# Reading a nanobody interface on a DUF309 protein

A tryptophan, with its broad indole ring, is the landmark of this largely helical site on a bacterial DUF309 domain-containing protein. Our binder was a nanobody, numbered here sequentially along its chain, as is the target. Nothing was measured: all structures and binding outcomes came from a model.

Target sequence: MSDIERFIQAVQNEEFAPAHEMLEHDWLEYKKTYRANDDQTAYKKAKALQGLINGTTALALYKKGKIQSYEKVWSTFLKYEHYLNEITLPQHNYFLQAQKLLHIKNKNITS

Starting nanobody: QVQLQESGGGLVQAGGSLRLSCAASGRTFSLNYMGWFRQAPGKEREFVTAIKLDDGSTNYADSVKGRFTISRDNAKNTAYLQMNSLKPEDTAVYYCAGQEIDVEIDEDTVNYWGQGTQVTVSS

Modelled complex:
């Protein structure tokens, strides 16, 4: 299974705190690339992954009762999620699926 | 994983200065923020200052603005807190904080804490 597939599986199982680990390697590599080369595509890819990491982090905070921190972190997922429409990642449809899944989980958990 | 180690704490007369250091080791490139919180006896830990590592922007608690300066040396993975015009009210354990997520730093979103260093300001 790819890292994005593992991320989706963790979010499906509501394992929100450990889920971010699945994306960290690629996130760090894109972060390194944009800092080294001022690469705007790598910047957008890094922000897209940061958004997904922040989304699952926010849901973990909500389940811990940290509602104010949840709101702040969730707002950054919302701020960055548009980058998924501006770049293409390997297995890109799974990243769009992960974005949708985070919204579904948020609605169900916070209703 | 990131480990944080503070140094530079001690006893100082009111009006004096101290410089704290926080050395980060491990997967330090994961950090978006480094910062400082402090905890006085019988009080909750409070935000002091933070620096965003990618652009160097800083934020300060109102109680320390104009007296404290945060800086960083990315090559050494070290943050510094220059504390000038120290007051007895600044007496606290100072904790270095590291945060991976790129939101405004707060106690709940900090990923890594140092062990703390005591700062005591005598009148």

The nanobody's CDR1 loop lay along the target's helix from Trp27 to Arg35, while CDR3 reached across to the target's Lys47, Lys66, Lys72 and Tyr80. A script chose the changes, and each candidate was built on and compared with the best design so far, called the working design.

## 1. Leu53Val

Think of Leu53Val as a neutral change for predicted binding. Neither leucine nor the shorter valine at this CDR2 position made lasting contact with the target, so there was probably little to gain or lose. Leu53 stayed.

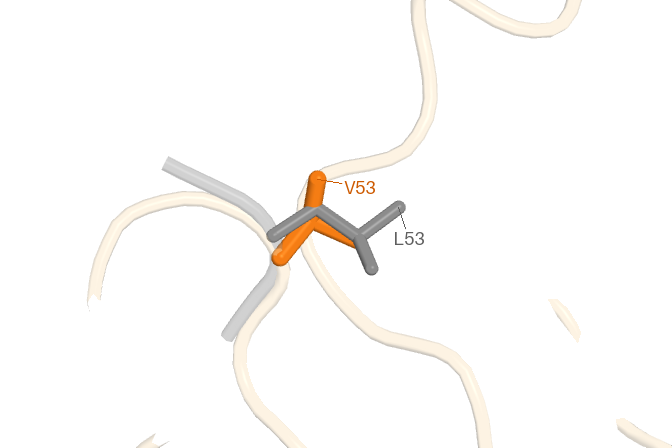
Leu53Val, with no target residue near enough to draw; close-ups show old side chains in gray, new ones in orange and target residues in blue. Throughout, dashed lines are the polar contacts of just the one model drawn; a bond that most other predictions lack is treated as absent in the text.

## 2. Leu31Gln

With Leu31Gln, the interface was predicted to bind worse. The binder's Leu31, in CDR1, had only grazed the target's Lys31, yet the glutamine version could not be placed reliably. So faint a contact does not explain the loss, and the change was dropped.

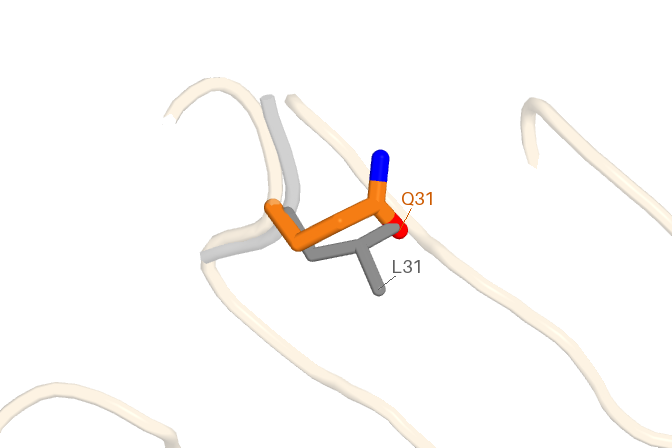
Leu31Gln, with no target residue within drawing range.

## 3. Arg27Val, Phe29Leu and Glu104Val

Between the working design and the candidate with Arg27Val, Phe29Leu and Glu104Val, the better predicted binder was the candidate. In CDR1, Leu29 nestled against the target's Leu28, Lys31, Lys32 and Arg35 as phenylalanine had, keeping the backbone hydrogen bond to Lys31. Lysine and arginine have long hydrocarbon stems, so they can accommodate a nonpolar neighbor. The binder's Arg27 had brushed the target's Glu24 and Leu28; valine brushed only Leu28.

In CDR3, Val104 gave up glutamate's backbone hydrogen bond to the target's Lys72, and Ile101 lost touch with the target's Asn54. These contacts do not account for the gain, and no single change can be credited. All three were carried forward.

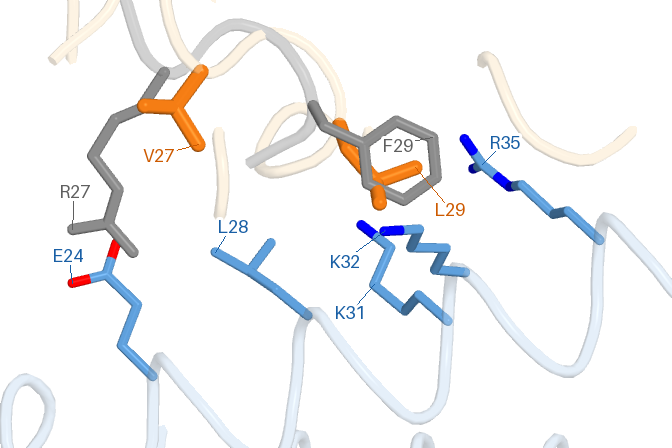
Phe29Leu and Arg27Val beside target Glu24, Leu28, Lys31, Lys32 and Arg35.

## 4. Val27Gln, Ser30Asp and Thr109Glu

Against the working design, Val27Gln, Ser30Asp and Thr109Glu likely lost heavily on predicted binding. The binder's Ser30 had rested on the target's Trp27. Val27 had skimmed the target's Leu28, and Thr109 its Leu61, Ser69 and Val73. No trustworthy complex emerged. Placing carboxylates beside largely nonpolar surfaces may have been costly, since charged groups resist shedding water. The set was discarded.

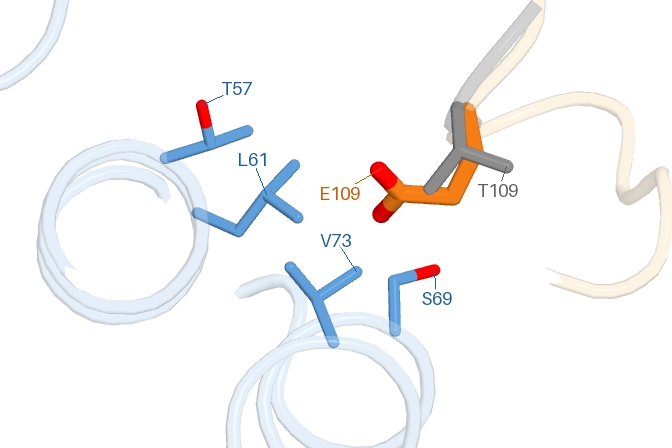
Thr109Glu laid onto the earlier pose, near target Thr57, Leu61, Ser69 and Val73.

## 5. Leu31Glu, Asp54Tyr and Asp102Tyr

Our calculations indicated that Leu31Glu, Asp54Tyr and Asp102Tyr strongly disfavored complex formation. The binder's Asp54 had formed a salt bridge with the target's Arg35. Asp102 had formed one with the target's Lys47, while lying against Gln50 and hydrogen-bonding to Tyr80. Bulky, neutral tyrosines cannot replace those charge pairs, a plausible cause, although the peripheral Leu31 changed too. The pose was uncertain and nothing was kept.

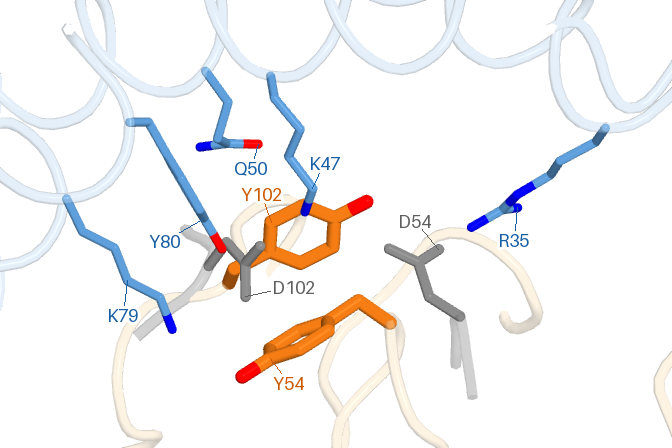
Asp102Tyr and Asp54Tyr on the earlier pose, with target Arg35, Lys47, Gln50 and Tyr80.

## 6. Asp102Glu, Val103Ile and Asp108Leu

The status of Asp102Glu, Val103Ile and Asp108Leu was a sharply diminished predicted affinity. Glutamate kept the charge that paired with the target's Lys47, but lengthened the side chain. Isoleucine added bulk where Val103 had fitted against the target's Lys72 and Val73. Leucine could supply neither Asp108's salt bridge to the target's Lys66 nor its side-chain hydrogen bonding near Ser69. With no dependable pose, any of these could have mattered, and all were rejected.

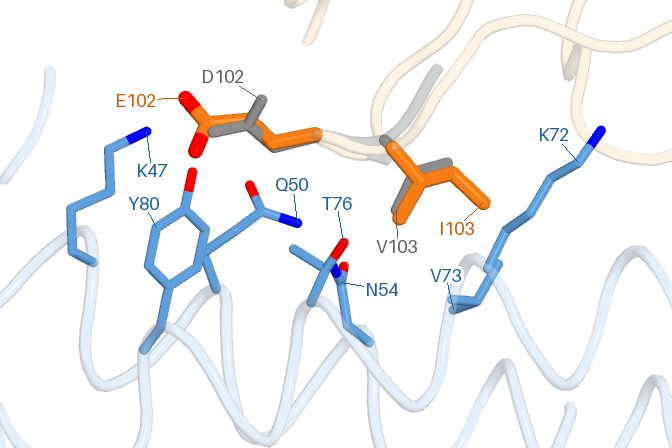
Asp102Glu and Val103Ile on the earlier pose, among target Lys47, Gln50, Lys72, Val73 and Tyr80.

## 7. Asn32Ile

Think of Asn32Ile as a large downgrade to this design's predicted binding. The binder's Asn32, in CDR1, had hydrogen-bonded to the target's Gln50, which isoleucine's side chain cannot do. This particular design may have relied on that bond, but the model offered no reliable complex to check. Asn32 stayed.

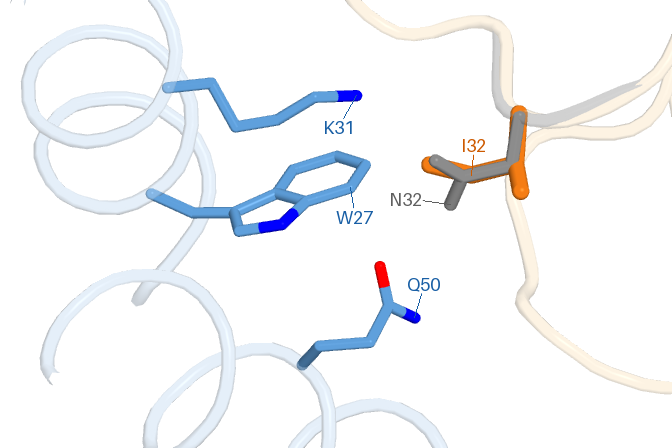
Asn32Ile on the earlier pose, beside target Trp27, Lys31 and Gln50.

## 8. Leu29Tyr, Ser30Gln and Ile101Leu

With Leu29Tyr, Ser30Gln and Ile101Leu, the modelled interface bound far worse. The first two enlarged binder residues that had sat against the target helix bearing Trp27 and Leu28. The third moved the side-chain branch point where Ile101 had met the target's Thr57 and Val73. Poorer shape matching is a reasonable guess, though the candidate had no settled pose. It was set aside.

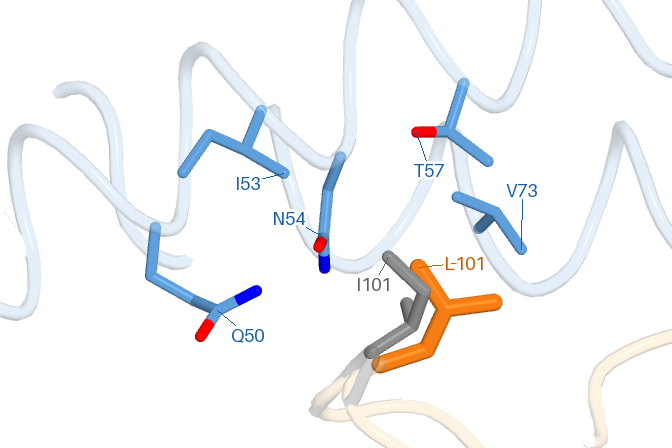
Ile101Leu on the earlier pose, near target Ile53, Asn54, Thr57 and Val73.

## 9. Asn32Val, Lys52Val and Asp54Ser

Between the working design and the candidate with Asn32Val, Lys52Val and Asp54Ser, the working design was by far the better predicted binder. The changes removed the side chains that had hydrogen-bonded to the target's Gln50 and salt-bridged to its Arg35; the binder's Lys52 had held no stable contact. The missing polar links may have contributed, but the candidate's placement was too doubtful to tell. It was dropped.

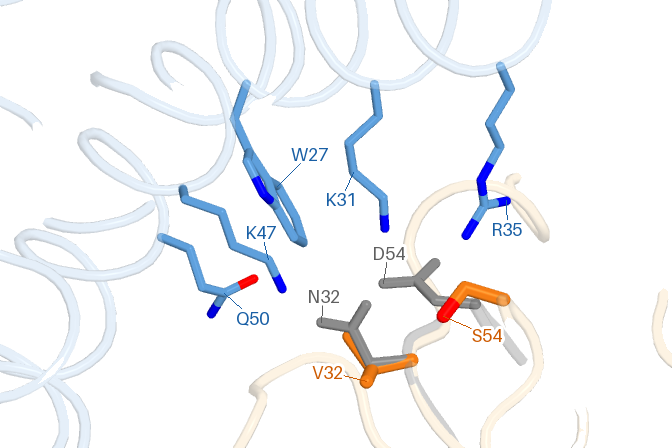
Asn32Val and Asp54Ser on the earlier pose, with target Trp27, Arg35, Lys47 and Gln50.

## 10. Leu53Pro, Asp108Tyr and Thr109Ile

Against the working design, Leu53Pro, Asp108Tyr and Thr109Ile likely lost by a wide margin in predicted binding. Tyrosine removed the charge facing the target's Lys66, and isoleucine replaced a threonine that had only skirted the target's Leu61, Ser69 and Val73. The binder's Leu53 had no regular partner, but proline restricts the backbone and might have distorted CDR2. No convincing complex formed, and the changes were discarded.

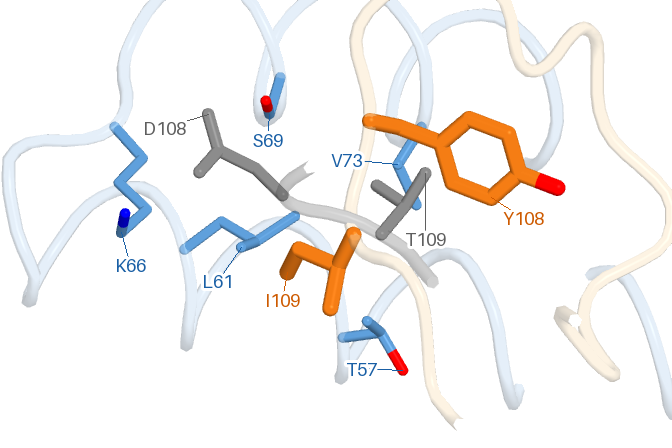
Asp108Tyr and Thr109Ile on the earlier pose, near target Leu61, Lys66, Ser69 and Val73.

## 11. Ile105Leu

Our calculations indicated that Ile105Leu favored complex formation. Neither side chain at this CDR3 position touched the target consistently, and the binder's Asp106 even lost its salt bridge to the target's Lys72. The contacts leave the gain unexplained; perhaps leucine, which branches farther from the backbone, better suited the loop's shape. Leu105 joined the working design.

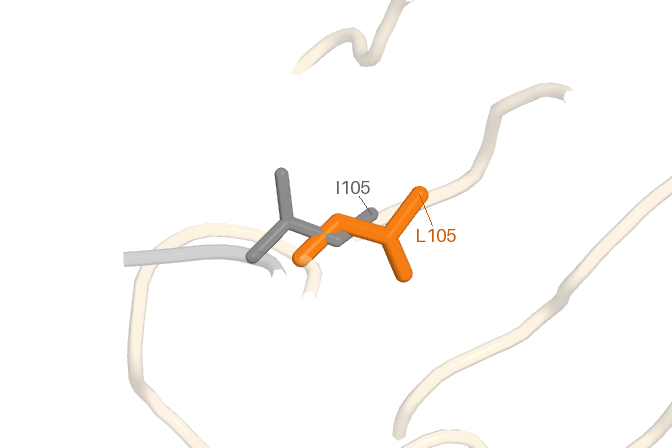
Ile105Leu, with no target residue close enough to be shown.

## 12. Leu29Arg, Asn32Gly and Asp108Thr

The status of Leu29Arg, Asn32Gly and Asp108Thr was a predicted affinity far below the working design's. Arginine brought positive charge to where leucine had sat among the target's Lys31, Lys32 and Arg35, inviting repulsion. Glycine removed the side chain of Asn32, by then hydrogen-bonded to the target's Lys31 and Gln50, and threonine could not salt-bridge to its Lys66. The uncertain pose did not separate these possible causes. None was kept.

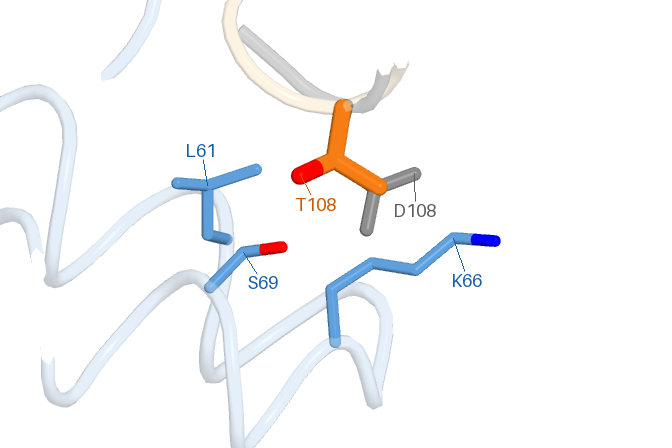
Asp108Thr on the earlier pose, beside target Leu61, Lys66 and Ser69.

## 13. Leu29Tyr, Asp102Gln and Val103His

Think of Leu29Tyr, Asp102Gln and Val103His as a major downgrade to predicted binding. The binder's Asp102 now had backbone hydrogen bonds to the target's Asn54 and Thr76, alongside its links to Lys47 and Tyr80. Glutamine removed the charge from this network, while larger, more polar rings replaced leucine by the target's Leu28 and valine by its Val73. Either effect might explain why no reliable pose appeared. The working design stood.

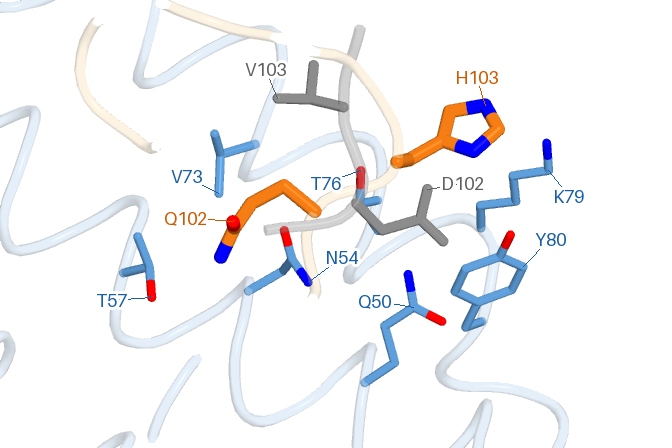
Asp102Gln and Val103His with target Gln50, Asn54, Val73, Thr76 and Tyr80.

## 14. Asn32Ile, Glu100Lys and Thr109Ala

With Asn32Ile, Glu100Lys and Thr109Ala, the interface was predicted to bind far better. The binder's Glu100 had sat near the target's Glu24, acid against acid. Lysine turned that into a salt bridge, added a hydrogen bond to the target's His20 and kept the backbone bond to Gln50. Ile32 traded asparagine's hydrogen bonds for packing against the target's Trp27 and Gln50, while Ala109 let go of faint contacts with its Leu61 and Val73.

Elsewhere, the binder's Asp106 regained the target's Lys72, and Lys52 came unfavorably near the target's Lys47. The charge reversal is an attractive explanation, but it was never tested alone. Asn32Ile had fared badly by itself in candidate 7, so its effect apparently depended on the surrounding sequence. All three were carried forward.

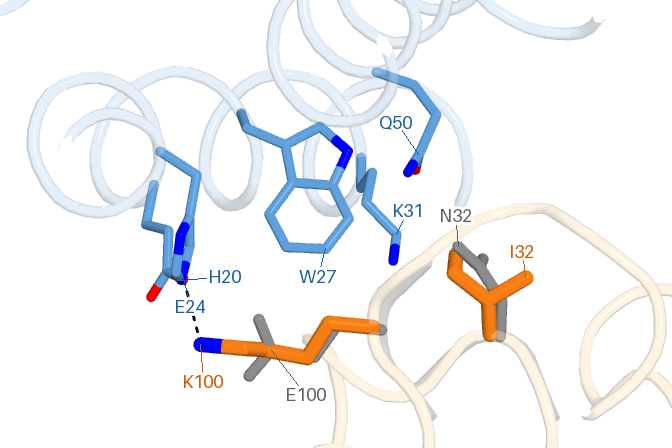
Glu100Lys and Asn32Ile with target His20, Glu24, Trp27, Lys31 and Gln50.

## 15. Leu31Phe, Asp54Asn and Asp102Arg

Between the working design and the candidate with Leu31Phe, Asp54Asn and Asp102Arg, the calculations greatly preferred the working design. The binder's Leu31 and Asp54 had only grazed the target's Lys31 and Lys47, respectively. Arginine at 102, however, replaced Lys47's salt-bridge partner with a like charge. That is the natural suspect, though no credible pose supported it. The set was rejected.

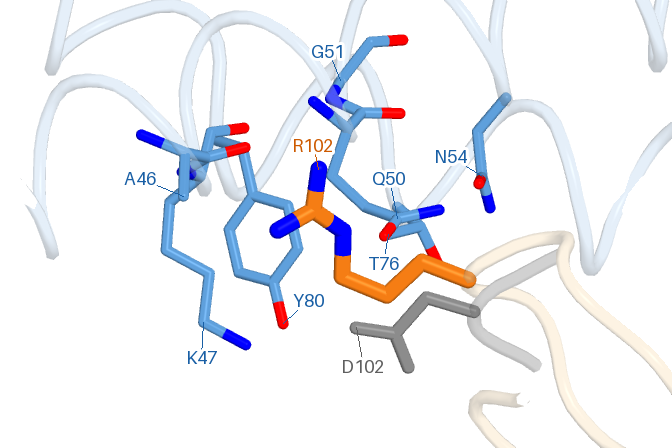
Asp102Arg on the earlier pose, near target Lys47, Gln50, Asn54, Thr76 and Tyr80.

## 16. Val103Asn

Against the working design, Val103Asn likely lost badly on predicted binding. Asparagine still lay against the target's Lys72 but no longer against Val73, suggesting that this spot needed a nonpolar partner. Farther off, the binder's Ile32 left the target's Gln50, Asp106 lost its bridge to Lys72, and Lys52 moved away from Lys47. Val103 stayed.

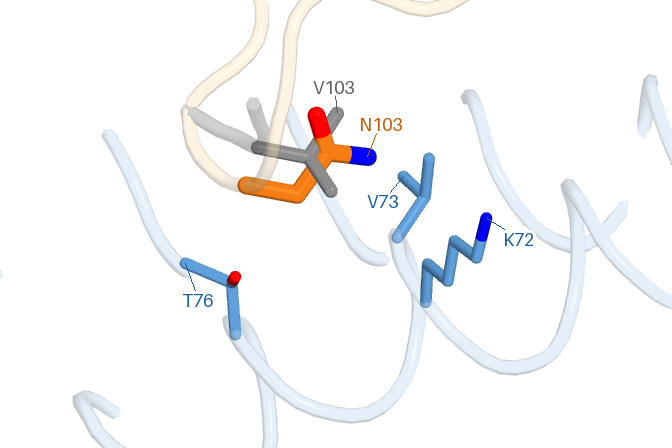
Val103Asn beside target Lys72, Val73 and Thr76.

## 17. Leu29Phe, Ser30Gly and Leu31Asp

Our calculations indicated that Leu29Phe, Ser30Gly and Leu31Asp strongly disfavored complex formation. The binder's Phe29 merely brushed the target's Leu28 and Arg35. Gly30 gained a backbone hydrogen bond to the target's Lys31 but lost serine's contact with Trp27, while Asp31, like leucine, only grazed Lys31. The binder's Ile32 also left the target's Gln50, and Asp102 lost its backbone bond to the target's Asn54.

Phenylalanine had fitted at position 29 in the starting design, so the combination probably unseated CDR1. It was not kept.

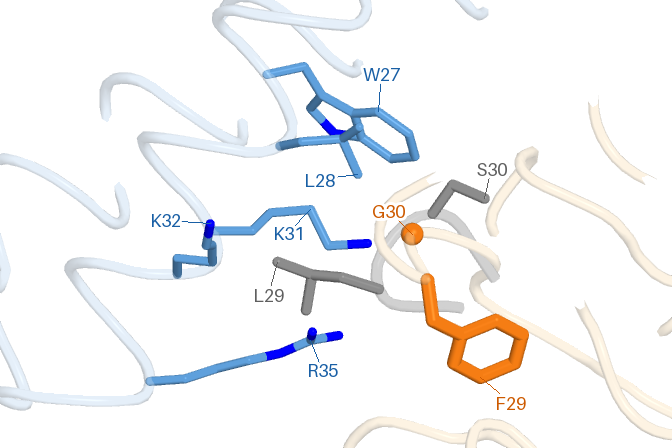
Leu29Phe and Ser30Gly with target Trp27, Leu28, Lys31, Lys32 and Arg35.

## The final design

Candidate 14 was the best overall, with a confidently modelled interface and far better predicted binding than the start. It carried Arg27Val, Phe29Leu, Asn32Ile, Glu100Lys, Glu104Val, Ile105Leu and Thr109Ala.

Final nanobody: QVQLQESGGGLVQAGGSLRLSCAASGVTLSLIYMGWFRQAPGKEREFVTAIKLDDGSTNYADSVKGRFTISRDNAKNTAYLQMNSLKPEDTAVYYCAGQKIDVVLDEDAVNYWGQGTQVTVSS

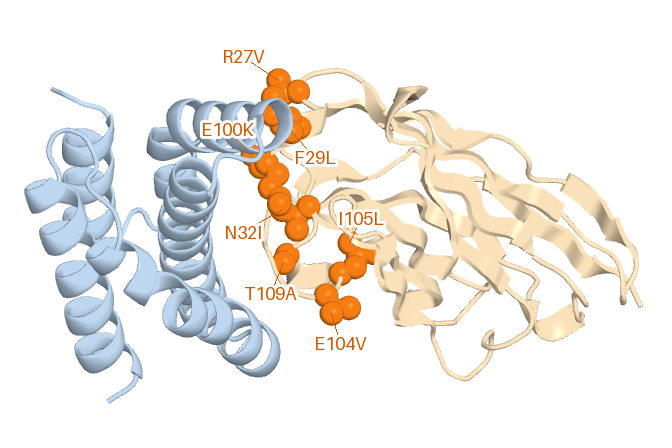
The final complex, with the target in pale blue, the binder in pale orange and side chains that differ from the start as orange spheres.

## What this target wants

The predictions favor matched charges in CDR3: Lys100 facing the target's Glu24 and His20, with Asp102, Asp106 and Asp108 facing its Lys47, Lys72 and Lys66. Every candidate that replaced Asp102 or Asp108 fared far worse, though always alongside other changes.

They also favor compact nonpolar side chains: Ile101 and Val103 against the target's Val73, and Leu29 against its Leu28 and the neighboring lysine stems. The target's Trp27 was matched by a small Ser30 and, in the final sequence, Ile32. Away from the contacts, leucine was preferred to isoleucine at binder position 105.

The predictions argue against polar replacements for the binder's Val103 or Leu31, against like charges facing the target's Glu24 or its basic patch around Lys31, and against disturbing the network around Asp102.